# Changing a minibinder against a DUF4145 protein, variant by variant

The target is a DUF4145 domain-containing protein from Butyricicoccus, possibly just one domain of it.

Target sequence: MMQELQIFFQSVQLEQYRTELVCCNRFSEQYGLSLSEAQMEQLAVRHIEALRASGRVEFGTGVLEKLVHAFCDSPYLVQENYADTLTKLQELFYHLKTDCMERVSDDELVEAMQLIYNEAVHGDLTGLMDADRDTIYRIVRTGSLCSTLWEQESTGWNDE

Starting minibinder: SSIRKIFEEFLENMPEMSIEGQISMLLALASQAYFEIQALEEEIREAEASGAPPEEIAELEAELEELEEDFKEAILLLKDVLRRGQ

This is the structural model for those sequences.
Amino acid sequence: MMQELQIFFQSVQLEQYRTELVCCNRFSEQYGLSLSEAQMEQLAVRHIEALRASGRVEFGTGVLEKLVHAFCDSPYLVQENYADTLTKLQELFYHLKTDCMERVSDDELVEAMQLIYNEAVHGDLTGLMDADRDTIYRIVRTGSLCSTLWEQESTGWNDE
Amino acid sequence: SSIRKIFEEFLENMPEMSIEGQISMLLALASQAYFEIQALEEEIREAEASGAPPEEIAELEAELEELEEDFKEAILLLKDVLRRGQ
Repeated sequence: MMQELQIFFQSVQLEQYRTELVCCNRFSEQYGLSLSEAQMEQLAVRHIEALRASGRVEFGTGVLEKLVHAFCDSPYLVQENYADTLTKLQELFYHLKTDCMERVSDDELVEAMQLIYNEAVHGDLTGLMDADRDTIYRIVRTGSLCSTLWEQESTGWNDE
Repeated sequence: SSIRKIFEEFLENMPEMSIEGQISMLLALASQAYFEIQALEEEIREAEASGAPPEEIAELEAELEELEEDFKEAILLLKDVLRRGQ
């Protein structure tokens, strides 16, 4: 009986997230981006798994919607990489949120991730995955990359 | 936190909420209970593996039983609310 109720609960969660992703498609289509039915299903399943693994609960507007709204105007996001990038971004979000010890709001972290993605690593998710807590804190505090490790490396070290 | 207290406050306010609001709140309550159930099940497994005293394990199992009842109650009410919203 307990297992039957858990399965039912998970199916309702999945449908809720699929409905949210349909609404996200209405927004993202203005940027030439959309998720297929299969991609929405996969993303919703991966999102529920990420919440479980991180011990988190979402009520109302979730991280997926925030990521869609923050990233759809990126020059590095195209239809061919959209679903895969969103999948990785939402998983990375929870990793970074934990690394920041819950001291950064969801909106602040999404904004920092978007800034790094567009301005520091130019769409290279591997580079964003290397972000550390202190770098995130500096971006949130200052609103810029100017005193971060990426800023220093991207300007090139002069020969010393 | 006490899921039971939050659930009882929800029940008092439920008649004044939209169907969509009732669904959203019940999903949040069930999600919180579900997470706490899984965490407590892992805690019990770890306590058993480390040879914890039987009374400590019994206290954890009693807490788990309370959470499972809260989860069941939330899910059964969610089923009823979903049926009414059809």

Every structure and outcome here is a prediction, with no measurement behind it.

## L27F and F35Y

What happens when L27F and F35Y enlarge two side chains on the binder's second helix? L27 rests against target F9, V12 and Q16, and F35 against target G55.

The variant scores below the starting design, which remains the running best. It has no reliable docked position. The extra bulk may fit poorly, but either change could be responsible.

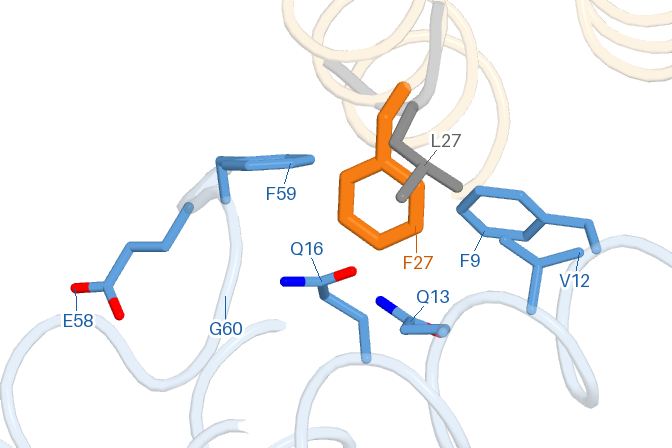
L27F near target F9, V12 and Q16, with the old side chain in gray, the new one in orange and target residues in blue. Throughout, dashed lines are the polar contacts of just the one model drawn; the text goes by what most predictions agree on, which may be fewer bonds.

## Y34R and K79Y

How does the binder respond to Y34R with K79Y? Y34, on the second helix, lies against target Q6 and F9 and hydrogen-bonds to Q10. K79, on the third, touches target F8.

The pair is predicted to be harmful, and the binder's placement becomes uncertain. Arginine may be a poor neighbor for target F9, or tyrosine may sit awkwardly beside F8.

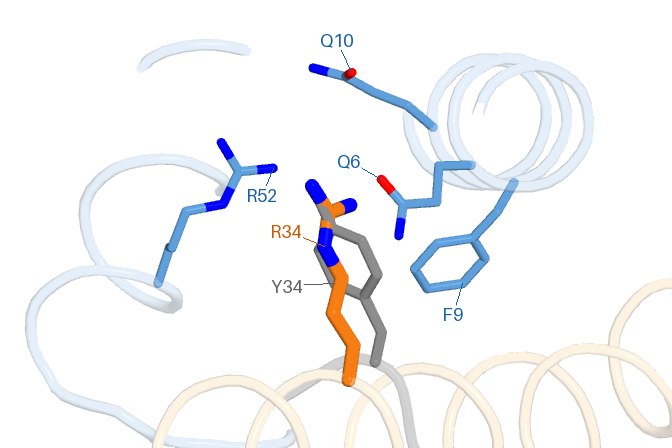
Y34R with target Q6, F9, Q10 and R52.

## S31L and F71V

Can S31L and F71V shift bulk from the binder's third helix to its second? S31 touches target V57, while F71 spans target M2, L5, Q6 and F9.

This variant underperforms badly in silico, with no convincing binding arrangement. Valine probably cannot cover what the ring covers, and leucine may crowd the space around position 31.

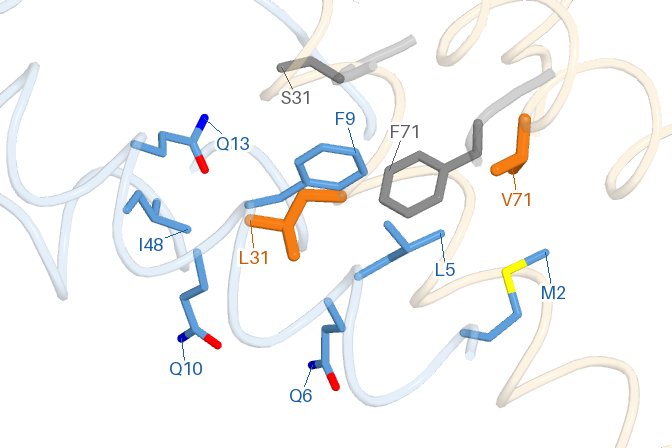
F71V and S31L with target residues including M2, L5, F9 and Q13.

## L27K and F71M

What about two flexible side chains, L27K and F71M? The binder's L27 and F71 both touch target F9, with L27 also reaching V12 and Q16, and F71 reaching M2, L5 and Q6.

Predicted binding is much worse, and no clear complex emerges. Lysine brings charge to a largely nonpolar patch and methionine gives up a flat ring, so either could plausibly do the damage.

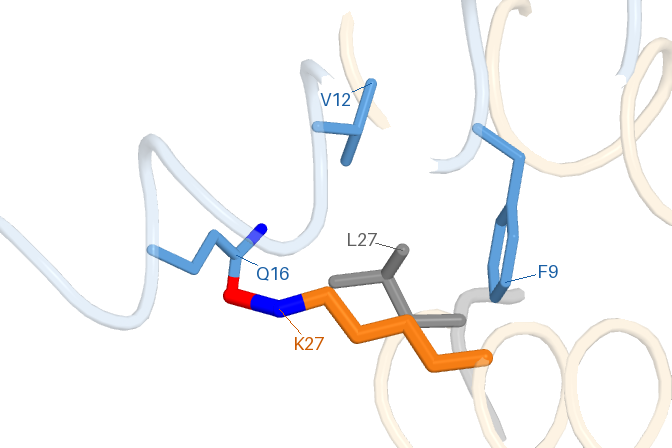
L27K with target F9, V12 and Q16.

## F35N

What does F35N do to the binder's contact with a target loop? The ring of F35 lies against target G55.

The variant scores above the starting design and becomes the running best. N35 only grazes target L51, R52, G55, R56 and V57, and such light contacts do not fully explain the gain. Glycine leaves the loop's backbone accessible, so a polar amide may be a more natural partner than a large ring.

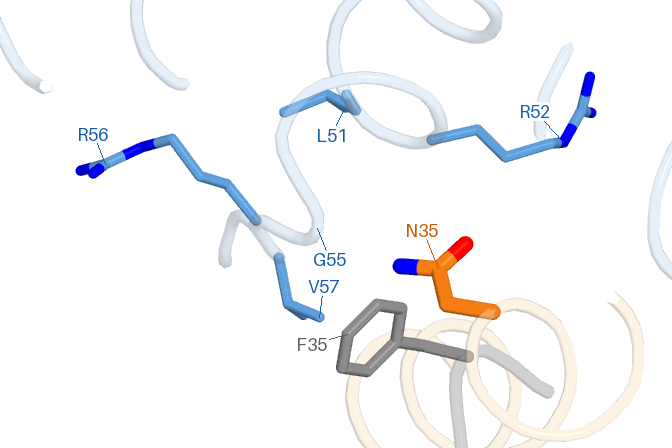
F35N with target L51, R52, G55, R56 and V57.

## F71N

Does the same substitution suit the third helix, as F71N? Here the binder's phenylalanine covers target M2, L5, Q6 and F9.

The change is predicted to destabilize the complex severely, leaving no dependable fit. These surroundings are mostly hydrophobic, and a short amide probably leaves them uncovered while finding few hydrogen-bond partners.

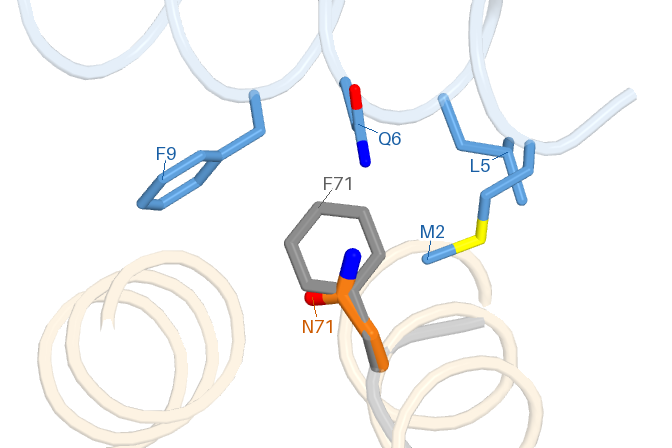
F71N laid onto the earlier design's pose, with target M2, L5, Q6 and F9.

## N35S

How does a still smaller polar residue fare in N35S? The binder's N35 lightly brushes target L51, R52 and the loop from G55 to V57.

The variant underperforms the running best in silico, so asparagine stays. S35 makes no lasting contact with the target. Polarity alone seems insufficient, and the side chain probably needs enough length to reach the loop.

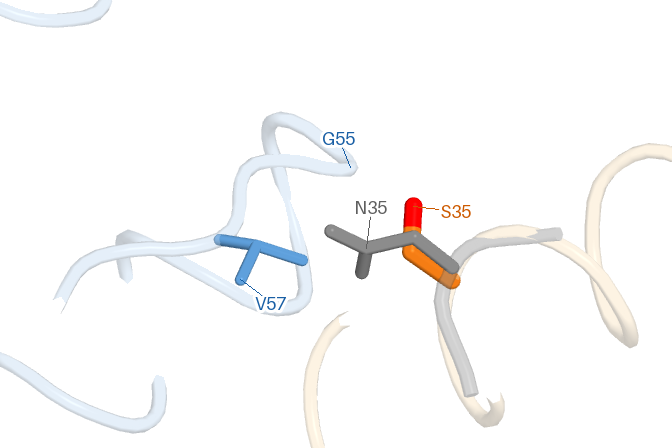
N35S near target G55 and V57, with the old binder laid onto the new pose.

## A30K and K72Y

What follows from A30K together with K72Y? A30, on the binder's second helix, sits against target F9, and K72, on the third, touches target L5.

The combination is predicted to be very harmful, and the docking is unresolved. Alanine's methyl group allows a close approach to the target's ring, which a long, charged lysine could obstruct. The tyrosine may also contribute.

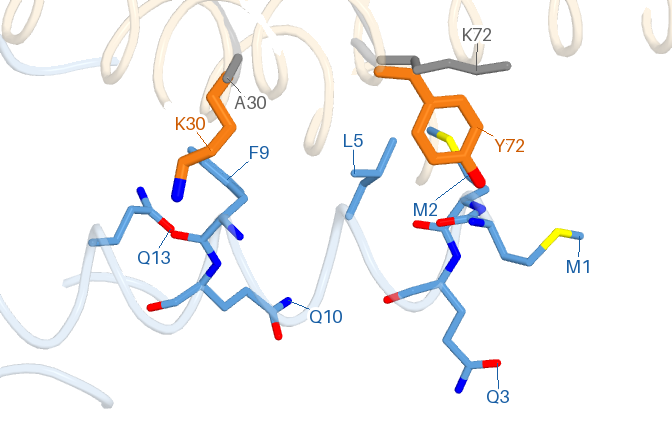
A30K and K72Y laid onto the earlier design's pose, with target residues including M2, L5, F9 and Q13.

## A30Y

Would the binder's contact with target F9 change if A30Y put a ring there? At present A30 meets that residue with just a methyl group.

The variant scores far below the running best and cannot be placed with confidence. Aromatic rings often pair well, but they need room. Together with the lysine variant, this suggests that position 30 has little to spare.

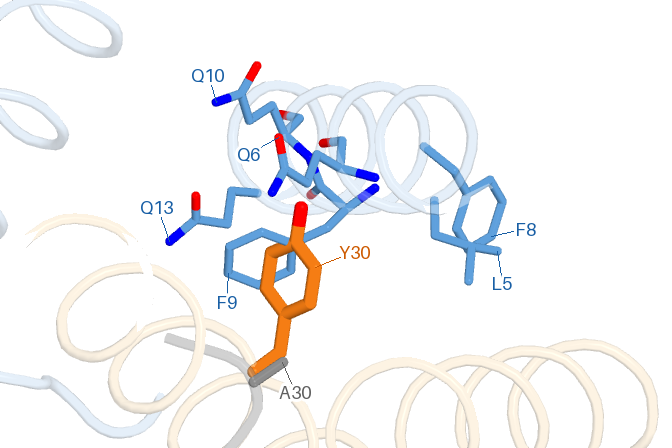
A30Y laid onto the earlier design's pose, with target residues including L5, F8 and F9.

## F71I

Can a branched hydrophobic residue stand in for the ring, as in F71I? The binder's F71 contacts target M2, L5, Q6 and F9.

The variant is predicted to bind worse. It still docks, but I71 touches only target M2. Losing L5, Q6 and F9 suggests that this position needs the breadth and reach of phenylalanine as well as its hydrophobicity.

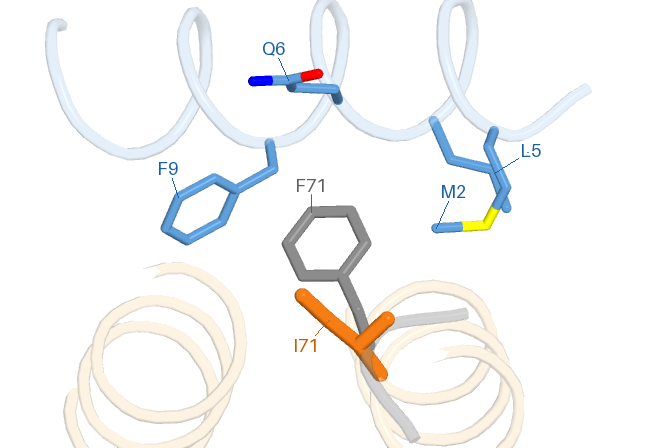
F71I with target M2, L5, Q6 and F9.

## S31Y

What does S31Y do in the middle of the binder's second helix? In the running best, S31 hydrogen-bonds to target Q13 and touches V57.

The change is predicted to be strongly harmful, and no trustworthy arrangement remains. Tyrosine keeps a hydroxyl but carries it much farther out on a bulky ring. As with the earlier leucine, crowding is a likely explanation.

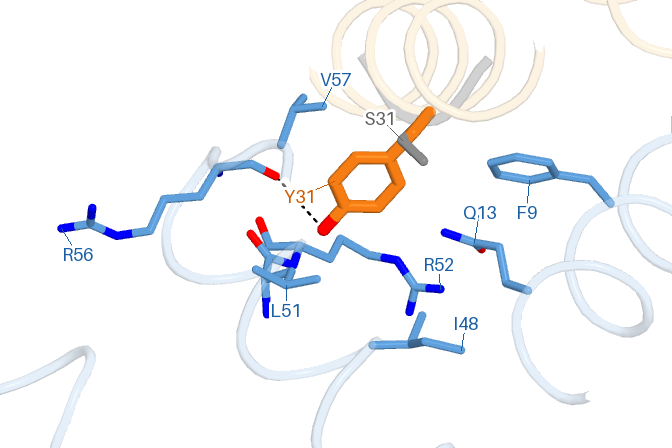
S31Y with target residues including F9, Q13 and V57.

## E68V

Is a nonpolar neighbor for target M2, supplied by E68V, any different from a charged one? The binder's E68, on the third helix, touches only that methionine.

The variant underperforms by a wide margin in silico, and its position on the target is unclear. One lost contact hardly explains so large a drop. Valine is shorter and less suited to helices than glutamate, so reach or helix stability may matter.

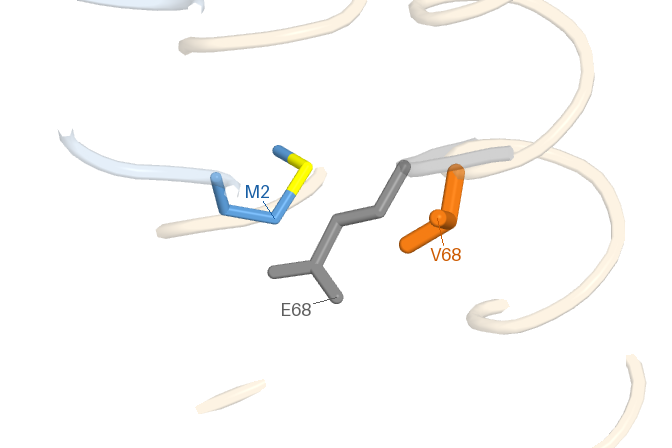
E68V with target M2.

## F71R

Can arginine, with its long chain and flat tip, take over through F71R? The binder's F71 lies across target M2, L5, Q6 and F9.

The variant is predicted to bind far worse, without a credible docked structure. Arginine can stack on aromatic rings, but here it would probably bury a positive charge among mostly nonpolar side chains.

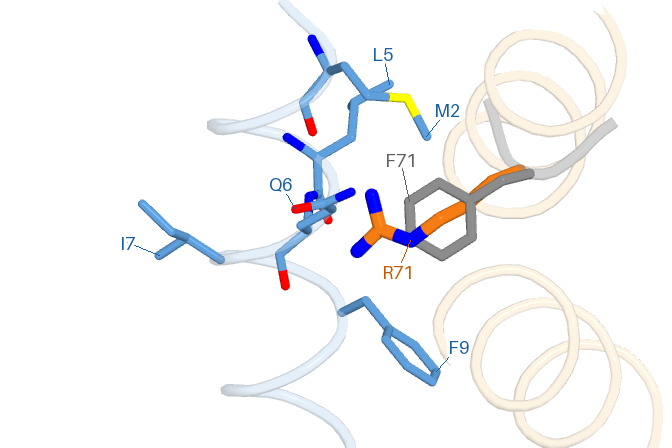
F71R laid onto the earlier design's pose, with target residues including M2, L5 and F9.

## Q38D

What does Q38D do farther along the binder's second helix? Q38 has no consistent contact with the target.

The change is predicted to stabilize the complex and joins F35N in the running best. D38 forms a salt bridge with target R52. Since this is the only change, the new pairing of opposite charges is the likely source of the gain.

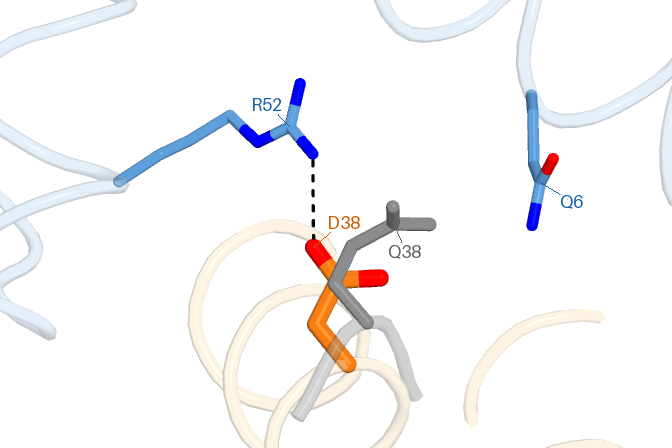
Q38D with target Q6 and R52.

## Y34E and K79Y

How does a second acid near target R52 fare, when Y34E comes with K79Y? The binder's Y34 now touches target Q6, F9 and R52 and hydrogen-bonds to Q10, while K79 touches F8.

The pair scores far below the running best, with no well-defined complex. Glutamate may be a poor match for target F9. However, both variants with a charge at 34 also carry K79Y, so the cause cannot be pinned down.

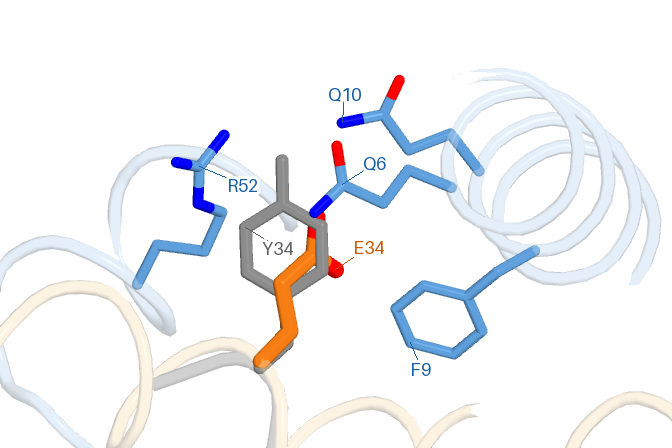
Y34E laid onto the earlier design's pose, with target Q6, F9, Q10 and R52.

## F71Y and L78K

What happens when F71Y and L78K make the binder's third helix more polar? F71 meets target M2, L5, Q6 and F9, and L78 meets target F8.

The changes are predicted to destabilize the complex greatly, and the docking becomes unreliable. Both put polar groups against a hydrophobic surface, which may be costly. Tyrosine keeps the ring, but its effect cannot be separated from the lysine's.

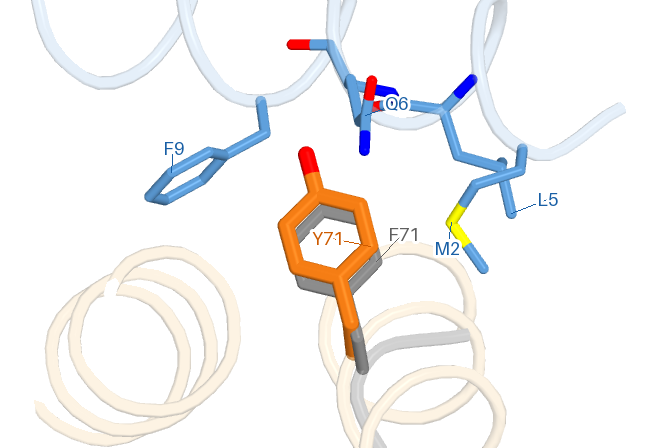
F71Y laid onto the earlier design's pose, with target M2, L5, Q6 and F9.

## E20P

Does E20P matter near the start of the binder's second helix? E20 makes no regular contact with the target.

The change is predicted to be harmless but brings no clear gain, so the running best keeps E20. P20 also stays off the target. Proline is probably tolerated because a helix's first turn does not need the backbone hydrogen-bond donor it lacks.

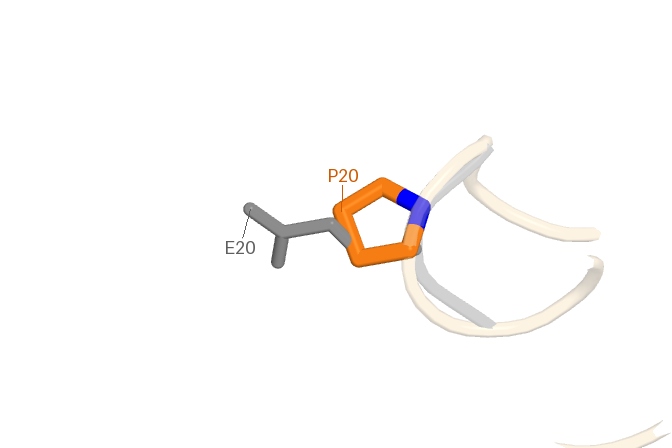
E20P, with no target residue close enough to be drawn.

## S24E and Y34M

What do S24E and Y34M do together on the binder's second helix? S24 hydrogen-bonds to the backbone of target G60. Y34 touches target Q6, F9 and R52 and hydrogen-bonds to Q10.

The variant outperforms the running best in silico, and both changes are kept. E24 retains the bond to target G60 and adds contact with F59. M34 keeps target Q6 and F9 but loses Q10 and R52, while the binder's N35 gains a hydrogen bond to the backbone of target G55. Glutamate's reach or methionine's flexibility may help the helix settle against the loop, though neither can be credited alone.

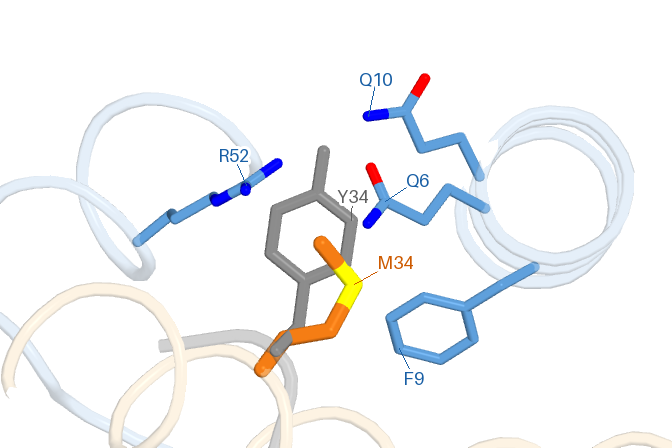
Y34M with target Q6, F9, Q10 and R52.

## The resulting design

The best design overall carries S24E, Y34M, F35N and Q38D. It scores far above the start, and its interface is predicted with confidence.

Final sequence: SSIRKIFEEFLENMPEMSIEGQIEMLLALASQAMNEIDALEEEIREAEASGAPPEEIAELEAELEELEEDFKEAILLLKDVLRRGQ

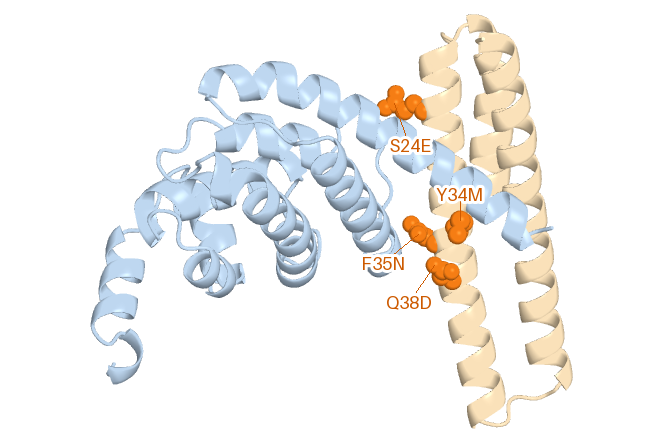
The whole final complex, with the target in pale blue, the binder in pale orange and side chains that differ from the start as orange spheres.

## What this target wants from a binder

The predictions favor hydrophobic cover for the target's helical patch of M2, L5, F8, F9 and V12. The binder's F71 is central, and every variant replacing it scores lower. Binder L27, M34, I75, L78 and L82 fill out this surface, while E68, K72 and K79 also lie against it. Of those supporting positions, only 68 is tested alone, and it prefers glutamate to valine. Binder positions 30 and 31 appear to need small residues: alanine against target F9, and serine bonding to target Q13.

Around the target's loop, the predictions favor polar groups with the right reach. Binder N35 hydrogen-bonds to the backbone of target G55 and R56, E24 bonds to that of G60, and D38 pairs with target R52. Binder M25 and Q32 add contact with target F59 and V57, respectively.

The models argue against bulk at binder positions 30 and 31, and against smaller or charged residues at 71. At 35, both phenylalanine and serine fall short of asparagine. New charges against the hydrophobic patch, at binder positions 27, 34 or 78, also look unfavorable, although that evidence comes only from paired changes.